# Mutating a nanobody against Rpo11

The target is DNA-directed RNA polymerase subunit Rpo11 from Candidatus Aenigmatarchaeota archaeon.

Target sequence: MNVKVLEDKKEKLLLEFEDETETITNLLATQIWNEKGEAAAVRDHPFIENPKLVVIGRNPKRLLTKASTALEEQCDEFKEKFRRALEK

Starting nanobody, numbered sequentially along the chain: QVQLQESGGGLVQPGGSLRLSCAASGTGSLSLIVGWYRQAPGKERELVASINNLGQTNYAESVEGRFTISRDNVKNTLYLQMNSLKPEDTAMYYCRDLMTESWGQGTQVTVSS

The predicted pose of the binder on its target:
């Protein structure tokens, strides 16, 4: 995965994700909305273009960092619950 | 150039309902992220609700449970269904394209007995 910054403005961040599907951008956008931010997963040409993520807010980098941390924590929670389910 | 045009405002009694519409005119479509703002006399504009192209939404705490934002990507129209209206909802309501920071002209909502 390679992340390219296309726009870096005060209240807008636009990223392009190389070697990825829409999965990462949809997960991040969903998590940002869960945290009361505004975001959209963008893909103008689904078979040609890389997925993009736009983040809107007073501090879009902070929103994205918080969302990424929250997703990491969700993955850690799943691993623990799955391990416990197998112990039955 | 894409312009935003609001409609559906008016005078309504407390407890009543209104549905606001915002149409994108010209050859453009509704932006990826759009929303409704309002401005009461003597106050700053405040976000009422926002929505993206996938239907994910935010609401101001003061309107949550009473207002519903929606969008029709075929008609390129943004809606705000406003139920259980209160006098404090009286304001000029604006449609906004959050990607370009463009504003509509506004539609007045007045809630008065």
């Amino acid at each position: 995965m390679n992340v390219k910054v296309l726009e870096d403005k005060k209240e807008k961040l636009l990223l392009e994700f190389e070697d990825e599907t829409e999965t990462i951008t949809n997960l991040l956008a969903t998590q940002i909305w869960n945290e009361k931010g505004e975001a959209a997963a963008v893909r103008d040409h689904p078979f040609i273009e890389n997925p993009k993520l736009v983040v809107i807010g007073r501090n879009p980098k902070r929103l994205l960092t918080k969302a990424s941390t929250a997703l990491e924590e969700q993955c850690d929670e799943f691993k623990e619950k799955f391990r416990r389910a197998l112990e039955k | 150039q894409v312009q935003l045009q609001e409609s559906g405002g008016g005078l309504v009694q407390p407890g009543g309902s209104l549905r606001l519409s915002c149409a994108a005119s010209g050859t453009g479509s509704l932006s990826l992220i759009v929303g409704w703002y309002r401005q009461a006399p003597g106050k700053e504009r405040e976000l009422v609700a926002s929505i993206n192209n996938l239907g994910q939404t935010n609401y101001a705490e003061s309107v949550e449970g009473r207002f519903t934002i929606s969008r029709d990507n075929v008609k390129n129209t943004l809606y705000l269904q406003m139920n259980s209206l209160k006098p404090e909802d009286t304001a000029m309501y604006y449609c906004r394209d959050l990607m370009t920071e463009s504003w509509g002209q506004g539609t007045q909502v007045t809630v008065s007995s």

Nothing here has been measured: every structure and every effect on binding is a computed prediction.

## Leu32→Asn + Leu98→Val

Problem: What is Leu32→Asn + Leu98→Val in the nanobody likely to do to binding?

Solution: Diminish it, the prediction says. Leu32 in CDR1 rests against target Val42, while Leu98 in CDR3 grazes target Glu38 and Ile56. The variant cannot be placed reliably, so losing a hydrophobic contact is only a possible cause. The starting design remains the template, the best design so far, on which each variant is built.

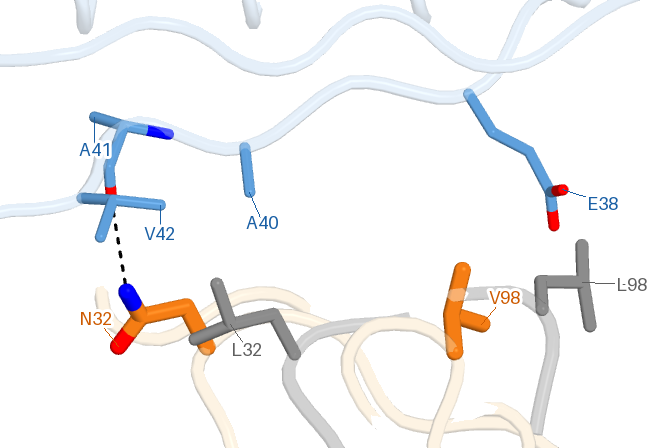
Leu32→Asn + Leu98→Val, with old side chains gray, new ones orange, and target Glu38, Ala40, Ala41 and Val42 blue. In every panel, a dashed line is a polar contact in that particular model; only those that persist from model to model count as bonds in the text.

## Ser50→Thr + Gln56→Asn

Problem: What does Ser50→Thr + Gln56→Asn do to predicted affinity?

Solution: Raises it. In CDR2, Thr50 keeps serine's contact with target Trp33 and its hydrogen bond to target Glu38. The shorter Asn56 stays on that tryptophan but loses a hydrogen bond to target Thr30. Binder Leu32 now also reaches target Ala40, though the contacts offer no clear explanation for the gain. This variant becomes the template.

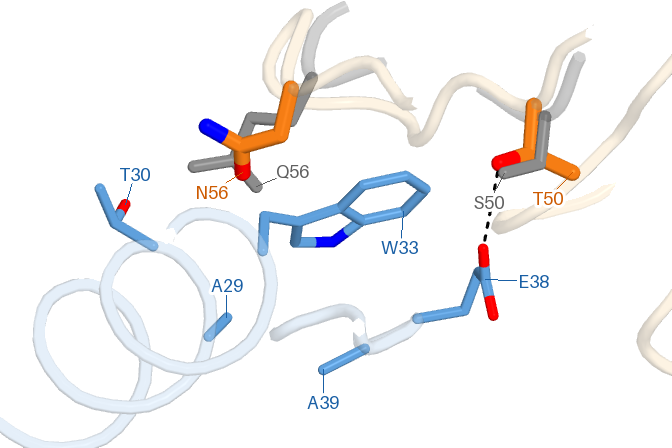
Ser50→Thr + Gln56→Asn beside target Thr30, Trp33 and Glu38.

## Thr50→Ser + Asn56→Tyr + Glu101→Met

Problem: Suppose the binder receives Thr50→Ser + Asn56→Tyr + Glu101→Met. What happens to binding?

Solution: It is predicted to weaken greatly. The nanobody shifts, and Met101 meets target Lys12 and Ile56, where glutamate had no lasting partner. Meanwhile CDR2 loosens: Ser50 loses target Glu38, Tyr56 leaves target Trp33, and Asn52 loses its hydrogen bond to the backbone of target Ala39. New CDR3 contacts apparently cannot compensate.

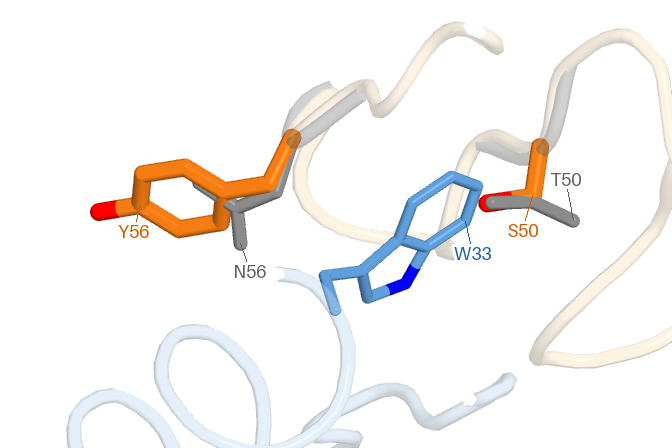
Thr50→Ser + Asn56→Tyr near target Trp33, with the old binder overlaid on the new pose.

## Ile33→Lys + Ile51→Val

Problem: Is Ile33→Lys + Ile51→Val beneficial, detrimental or neutral?

Solution: Strongly detrimental, as modelled. Binder Ile33 nestles among target Trp33, Glu38, Ala39, Ala40 and Ile56, whereas binder Ile51 only brushes the tryptophan. No dependable arrangement emerges for the variant. Burying lysine's charge in a largely nonpolar patch is a plausible cause, even with a glutamate nearby.

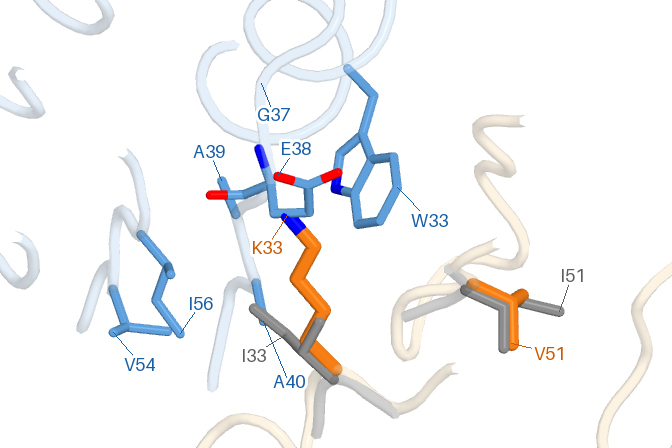
Ile33→Lys + Ile51→Val overlaid on the template's pose, with target Trp33, Glu38, Ala40 and Ile56.

## Ile33→Lys + Thr50→Tyr

Problem: In which direction does Ile33→Lys + Thr50→Tyr push predicted binding?

Solution: Steeply downward, and the nanobody's position is again uncertain. Lysine is the recurring suspect, but tyrosine may also be too large for the spot where Thr50 meets target Trp33 and Glu38. The template stands.

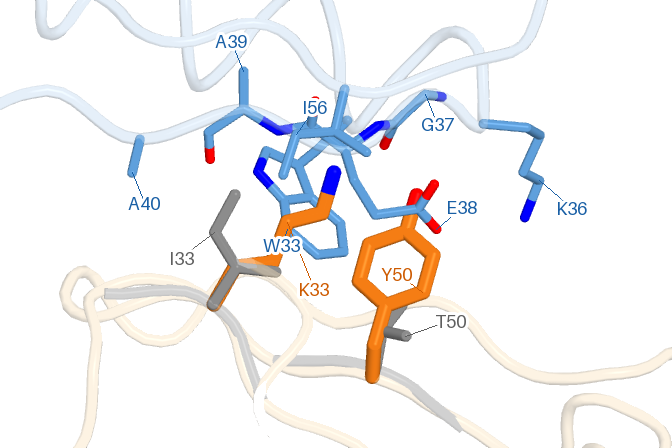
Ile33→Lys + Thr50→Tyr overlaid on the template's pose, with target Trp33, Lys36, Glu38 and Ala40.

## Asn56→Tyr + Asn58→Arg

Problem: What is Asn56→Tyr + Asn58→Arg likely to do to binding?

Solution: A sharp drop is expected. Both asparagines lie against target Trp33, and Asn58 hydrogen-bonds to target Glu38 and the backbone of target Lys36 and Gly37. Larger side chains may disrupt this close polar fit, although the variant's structure is too uncertain to show how.

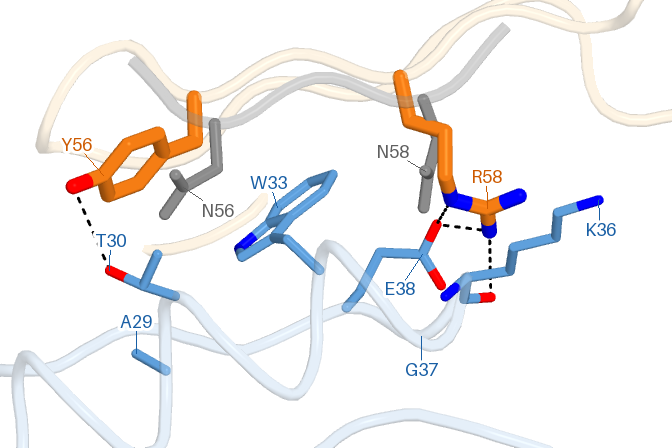
Asn56→Tyr + Asn58→Arg with target Trp33, Lys36, Gly37 and Glu38.

## Leu54→Ile + Asn56→Ser + Leu98→Val

Problem: What does Leu54→Ile + Asn56→Ser + Leu98→Val do to computed affinity?

Solution: Reduces it greatly. Yet each new residue keeps its predecessor's partners: Ser56 sits on target Trp33, Ile54 skims target Asn26, and Val98 skims target Glu38 and Ile56. Binder Asn58 loses its hydrogen bond to that glutamate, but the contacts do not explain so large a fall.

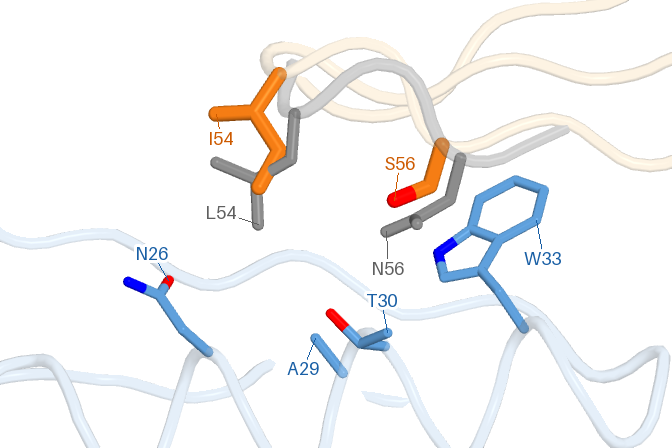
Leu54→Ile + Asn56→Ser near target Asn26, Thr30 and Trp33.

## Leu32→Glu + Asn56→Ile

Problem: Suppose Leu32→Glu + Asn56→Ile is introduced. How does binding respond?

Solution: It is expected to weaken. Glu32 retains leucine's contacts with target Ala40 and Val42 but brings a negative charge close to target Asp44. Ile56 keeps target Trp33 and adds target Thr30, so charge repulsion seems the likelier cause.

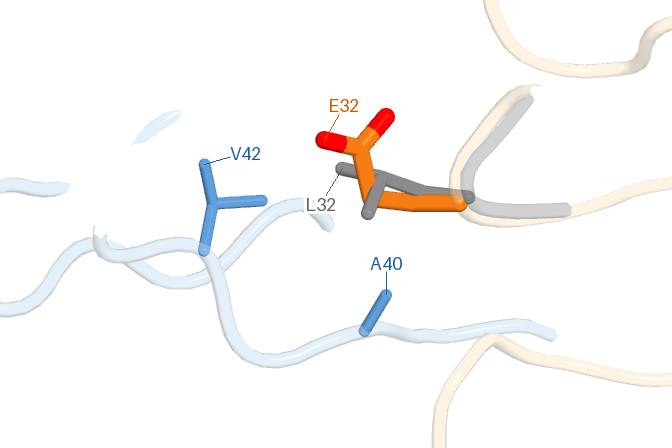
Leu32→Glu with target Ala40 and Val42.

## Leu32→Tyr + Leu98→Arg

Problem: Which label suits Leu32→Tyr + Leu98→Arg: beneficial, detrimental or neutral?

Solution: Beneficial, by prediction. Tyr32 covers target Ala40, Ala41 and Val42 and hydrogen-bonds to target Asp44 and the backbone of target Arg43, which leucine's side chain cannot do. Arg98 turns a glancing touch into a salt bridge with target Glu38 and firm contact with target Ile56. Either mutation could drive the gain, which comes even though binder Asn58 loses its hydrogen bond to that glutamate. Both enter the template.

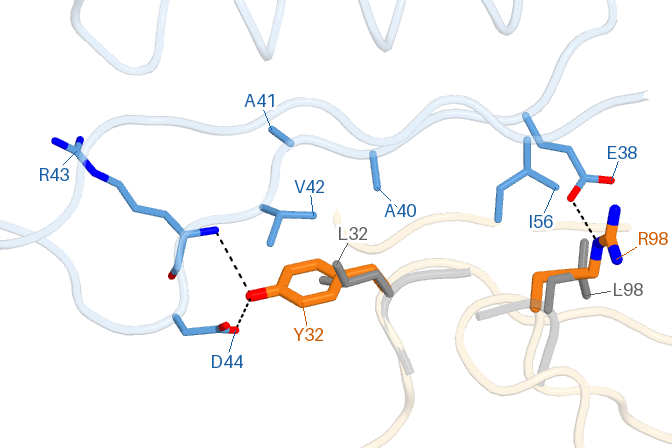
Leu32→Tyr + Leu98→Arg with target Glu38, Val42, Arg43, Asp44 and Ile56.

## Ile33→Val + Thr57→Met + Asn58→Phe

Problem: Which way does Ile33→Val + Thr57→Met + Asn58→Phe move modelled binding?

Solution: Nowhere much. Val33 trades target Ala39 and Ala40 for target Trp33, which position 57 still only grazes. Phe58 gives up a hydrogen bond to the backbone of target Gly37 for broader contact. Elsewhere, binder Met99 gains a backbone hydrogen bond to target Lys12, while binder Tyr32 loses its bond to target Arg43. Gains and losses may cancel, and the template is kept.

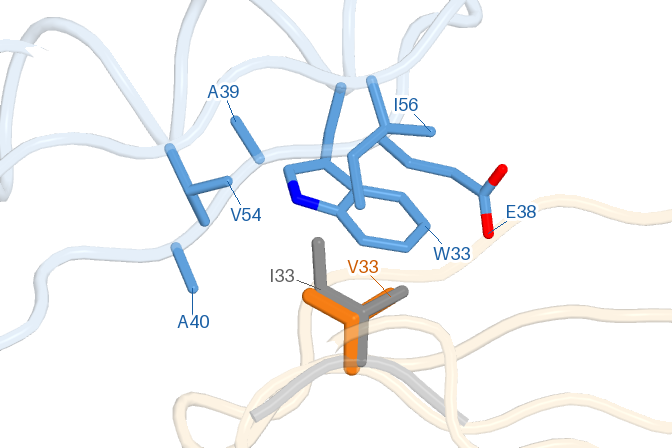
Ile33→Val with target Trp33, Glu38, Ala39 and Ala40.

## Leu54→Pro + Met99→Trp

Problem: What is the likely effect of Leu54→Pro + Met99→Trp on binding?

Solution: A large predicted loss. Trp99 keeps methionine's partner, target Val54, and adds target Leu14 and Val42, while Pro54 loses leucine's contact with target Asn26. Proline may distort CDR2, or tryptophan may fit poorly despite touching more surface.

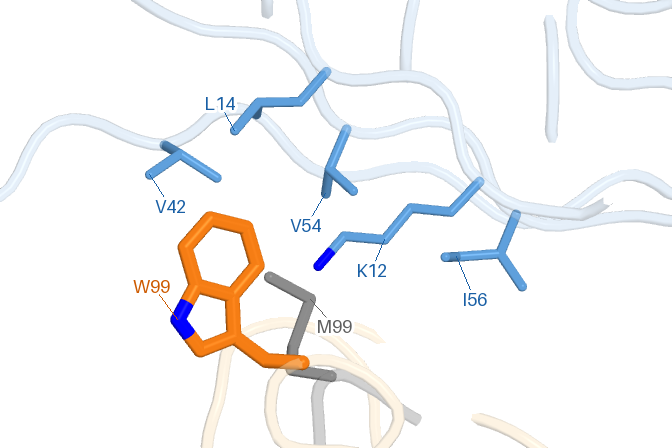
Met99→Trp with target Leu14, Val42 and Val54.

## Ile33→Ala + Thr50→Ser + Asn58→Arg

Problem: What does Ile33→Ala + Thr50→Ser + Asn58→Arg do to predicted affinity?

Solution: Lowers it sharply. Where Ile33 lies along the target's Glu38–Ala40 strand, alanine hardly reaches the surface. Ser50 hydrogen-bonds to target Glu38, and Arg58 to the backbone of target Trp33 and Gly37. Lost hydrophobic packing is a reasonable explanation, although arginine's bulk may contribute.

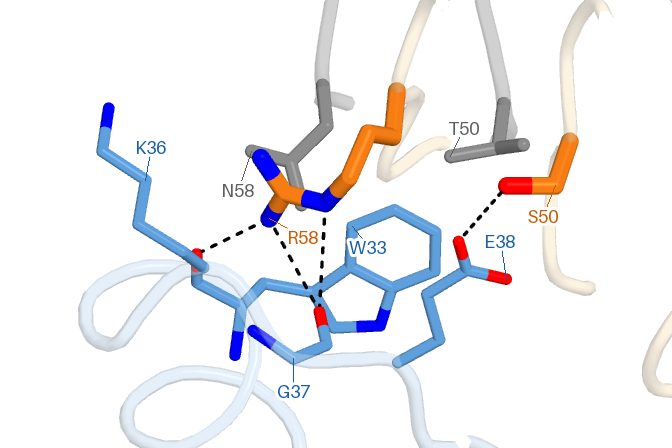
Thr50→Ser + Asn58→Arg with target Trp33, Lys36, Gly37 and Glu38.

## Tyr32→Glu + Asn56→His

Problem: Suppose the template takes on Tyr32→Glu + Asn56→His. What happens to binding?

Solution: It weakens in the prediction. His56 keeps asparagine's contacts and adds a hydrogen bond to target Thr30. Glu32, however, forfeits tyrosine's hydrogen bonds and again sets an acid beside target Asp44, which probably outweighs that addition.

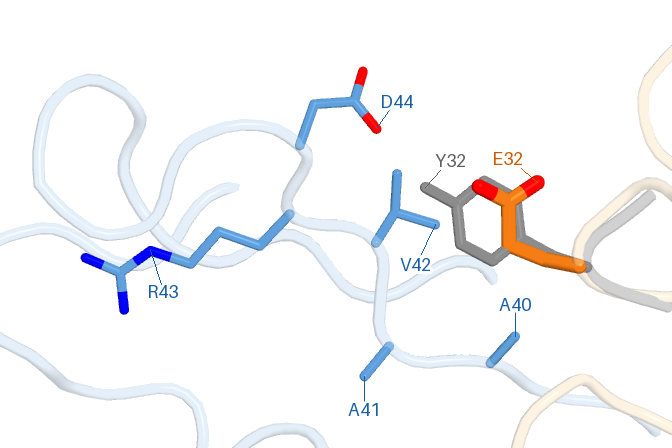
Tyr32→Glu with target Ala40, Val42, Arg43 and Asp44.

## Asn53→Thr + Arg98→Ser

Problem: Choose a label for Asn53→Thr + Arg98→Ser: beneficial, detrimental or neutral.

Solution: Detrimental, as computed. Thr53 loses asparagine's hydrogen bond to the backbone of target Ala41. Ser98, short and uncharged, gives up the salt bridge to target Glu38 and most contact with target Ile56. Either loss could account for the decline.

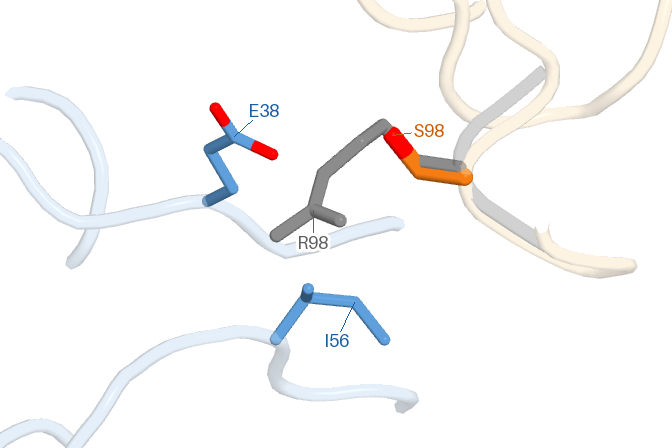
Arg98→Ser with target Glu38 and Ile56.

## Asn52→Val + Asn53→Ser

Problem: In which direction does Asn52→Val + Asn53→Ser push expected binding?

Solution: Far downward, leaving no trustworthy placement. In the template, these asparagines hydrogen-bond to the backbone of target Ala39 and Ala41, respectively. Valine's side chain cannot form such a bond and serine may be too short, so CDR2 plausibly loses its hold on the strand.

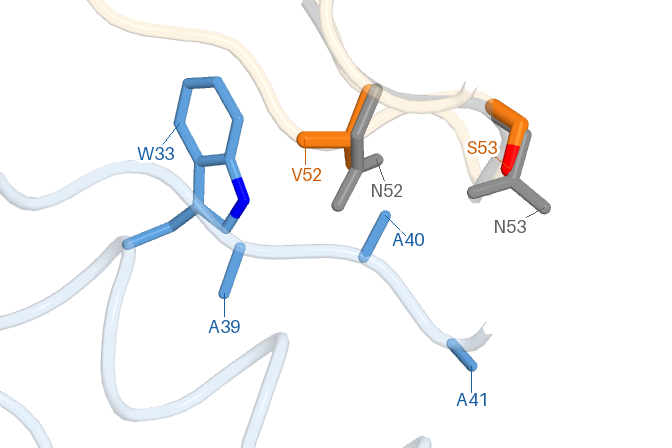
Asn52→Val + Asn53→Ser overlaid on the template's pose, with target Trp33, Ala39 and Ala41.

## Ile33→Phe + Ile51→Leu

Problem: What is Ile33→Phe + Ile51→Leu likely to do to binding?

Solution: Diminish it greatly, according to the prediction. Phe33 keeps isoleucine's partners and adds target Val54 and Ile56, while position 51 loses a faint touch on target Trp33. But binder Tyr32 lets go of target Val42, Arg43 and Asp44, suggesting that the new ring dislodges its neighbour.

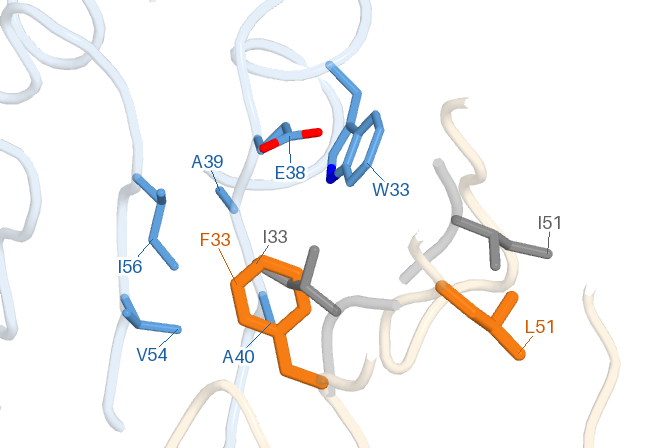
Ile33→Phe + Ile51→Leu with target Trp33, Ala40, Val54 and Ile56.

## Ile33→Val + Asn52→Val + Leu54→Lys

Problem: What does Ile33→Val + Asn52→Val + Leu54→Lys do to modelled affinity?

Solution: Reduces it severely, and the complex is too uncertain to read. Val33 appears tolerable in an earlier variant, so suspicion falls on Val52, which cannot replace asparagine's hydrogen bond to target Ala39. Lys54, replacing a leucine that touches target Asn26, may also matter.

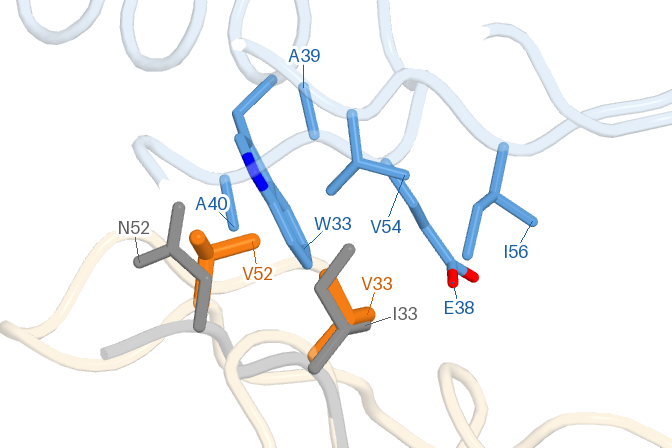
Ile33→Val + Asn52→Val overlaid on the template's pose, with target Trp33, Glu38, Ala39 and Ala40.

## Thr50→Ser + Leu54→Asp + Thr57→Ser

Problem: Suppose Thr50→Ser + Leu54→Asp + Thr57→Ser is introduced. What becomes of binding?

Solution: It is predicted to improve. Ser50 hydrogen-bonds to target Glu38, which Thr50 in this template only leans against. Asp54 touches target Asn26 more lightly than leucine, and Ser57 stays peripheral. Binder Asn58 moves its hydrogen bond from the backbone of target Gly37 to that of target Trp33. A better polar fit may be responsible, though no single mutation can be credited. All three are carried forward.

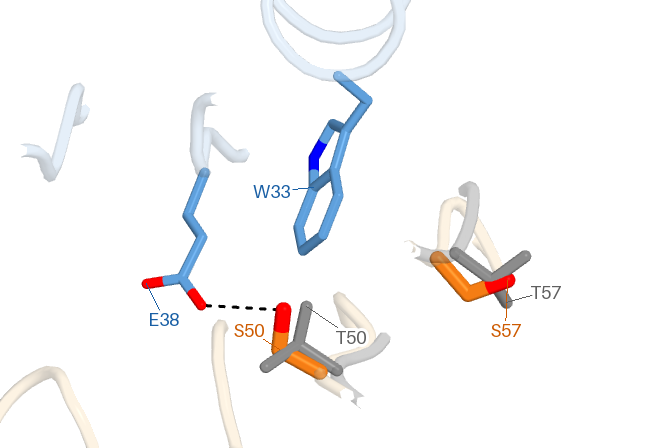
Thr50→Ser + Thr57→Ser with target Trp33 and Glu38.

## The resulting design

The best design overall carries Leu32→Tyr + Leu54→Asp + Gln56→Asn + Thr57→Ser + Leu98→Arg, with position 50 back at serine. It is predicted to bind far better than the start, through a confidently modelled interface.

Final sequence: QVQLQESGGGLVQPGGSLRLSCAASGTGSLSYIVGWYRQAPGKERELVASINNDGNSNYAESVEGRFTISRDNVKNTLYLQMNSLKPEDTAMYYCRDRMTESWGQGTQVTVSS

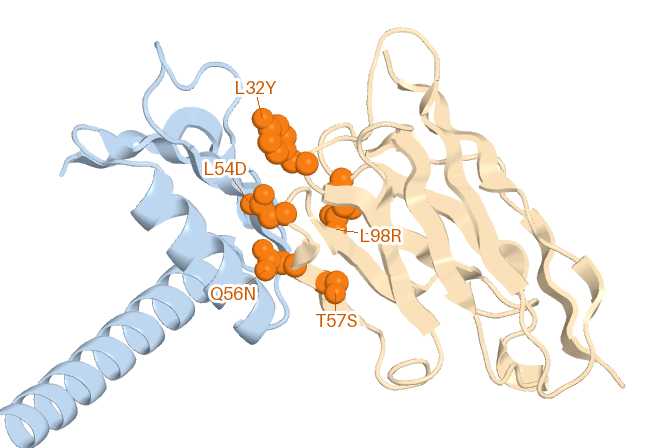
The final complex, with the target pale blue, the binder pale orange, and side chains that differ from the start as orange spheres.

## What Rpo11 wants from a binder

In CDR1, the predictions favor tyrosine at position 32, where it covers target Ala40 and Val42 and hydrogen-bonds to the target's Arg43–Asp44 loop. Position 33 suits a medium, branched hydrophobic residue, such as isoleucine, against the target's Glu38–Ala40 strand.

In CDR2, they favor compact polar residues around target Trp33. Binder Ser50, Asn52, Asn56 and Asn58 all touch it, with Ser50 also bonding to target Glu38 and Asn52 to the backbone of target Ala39. In CDR3, the favored design pairs Arg98 with target Glu38 and rests Met99 on target Val54.

The predictions argue against glutamate at binder position 32, lysine, alanine or phenylalanine at 33, valine at 52, proline at 54, tyrosine at 56, arginine at 58, and short side chains at 98. Each warning is an inference, since these mutations always come with others. Extra contact from a bulky residue does not appear to pay when existing contacts in CDR1 or CDR2 are lost.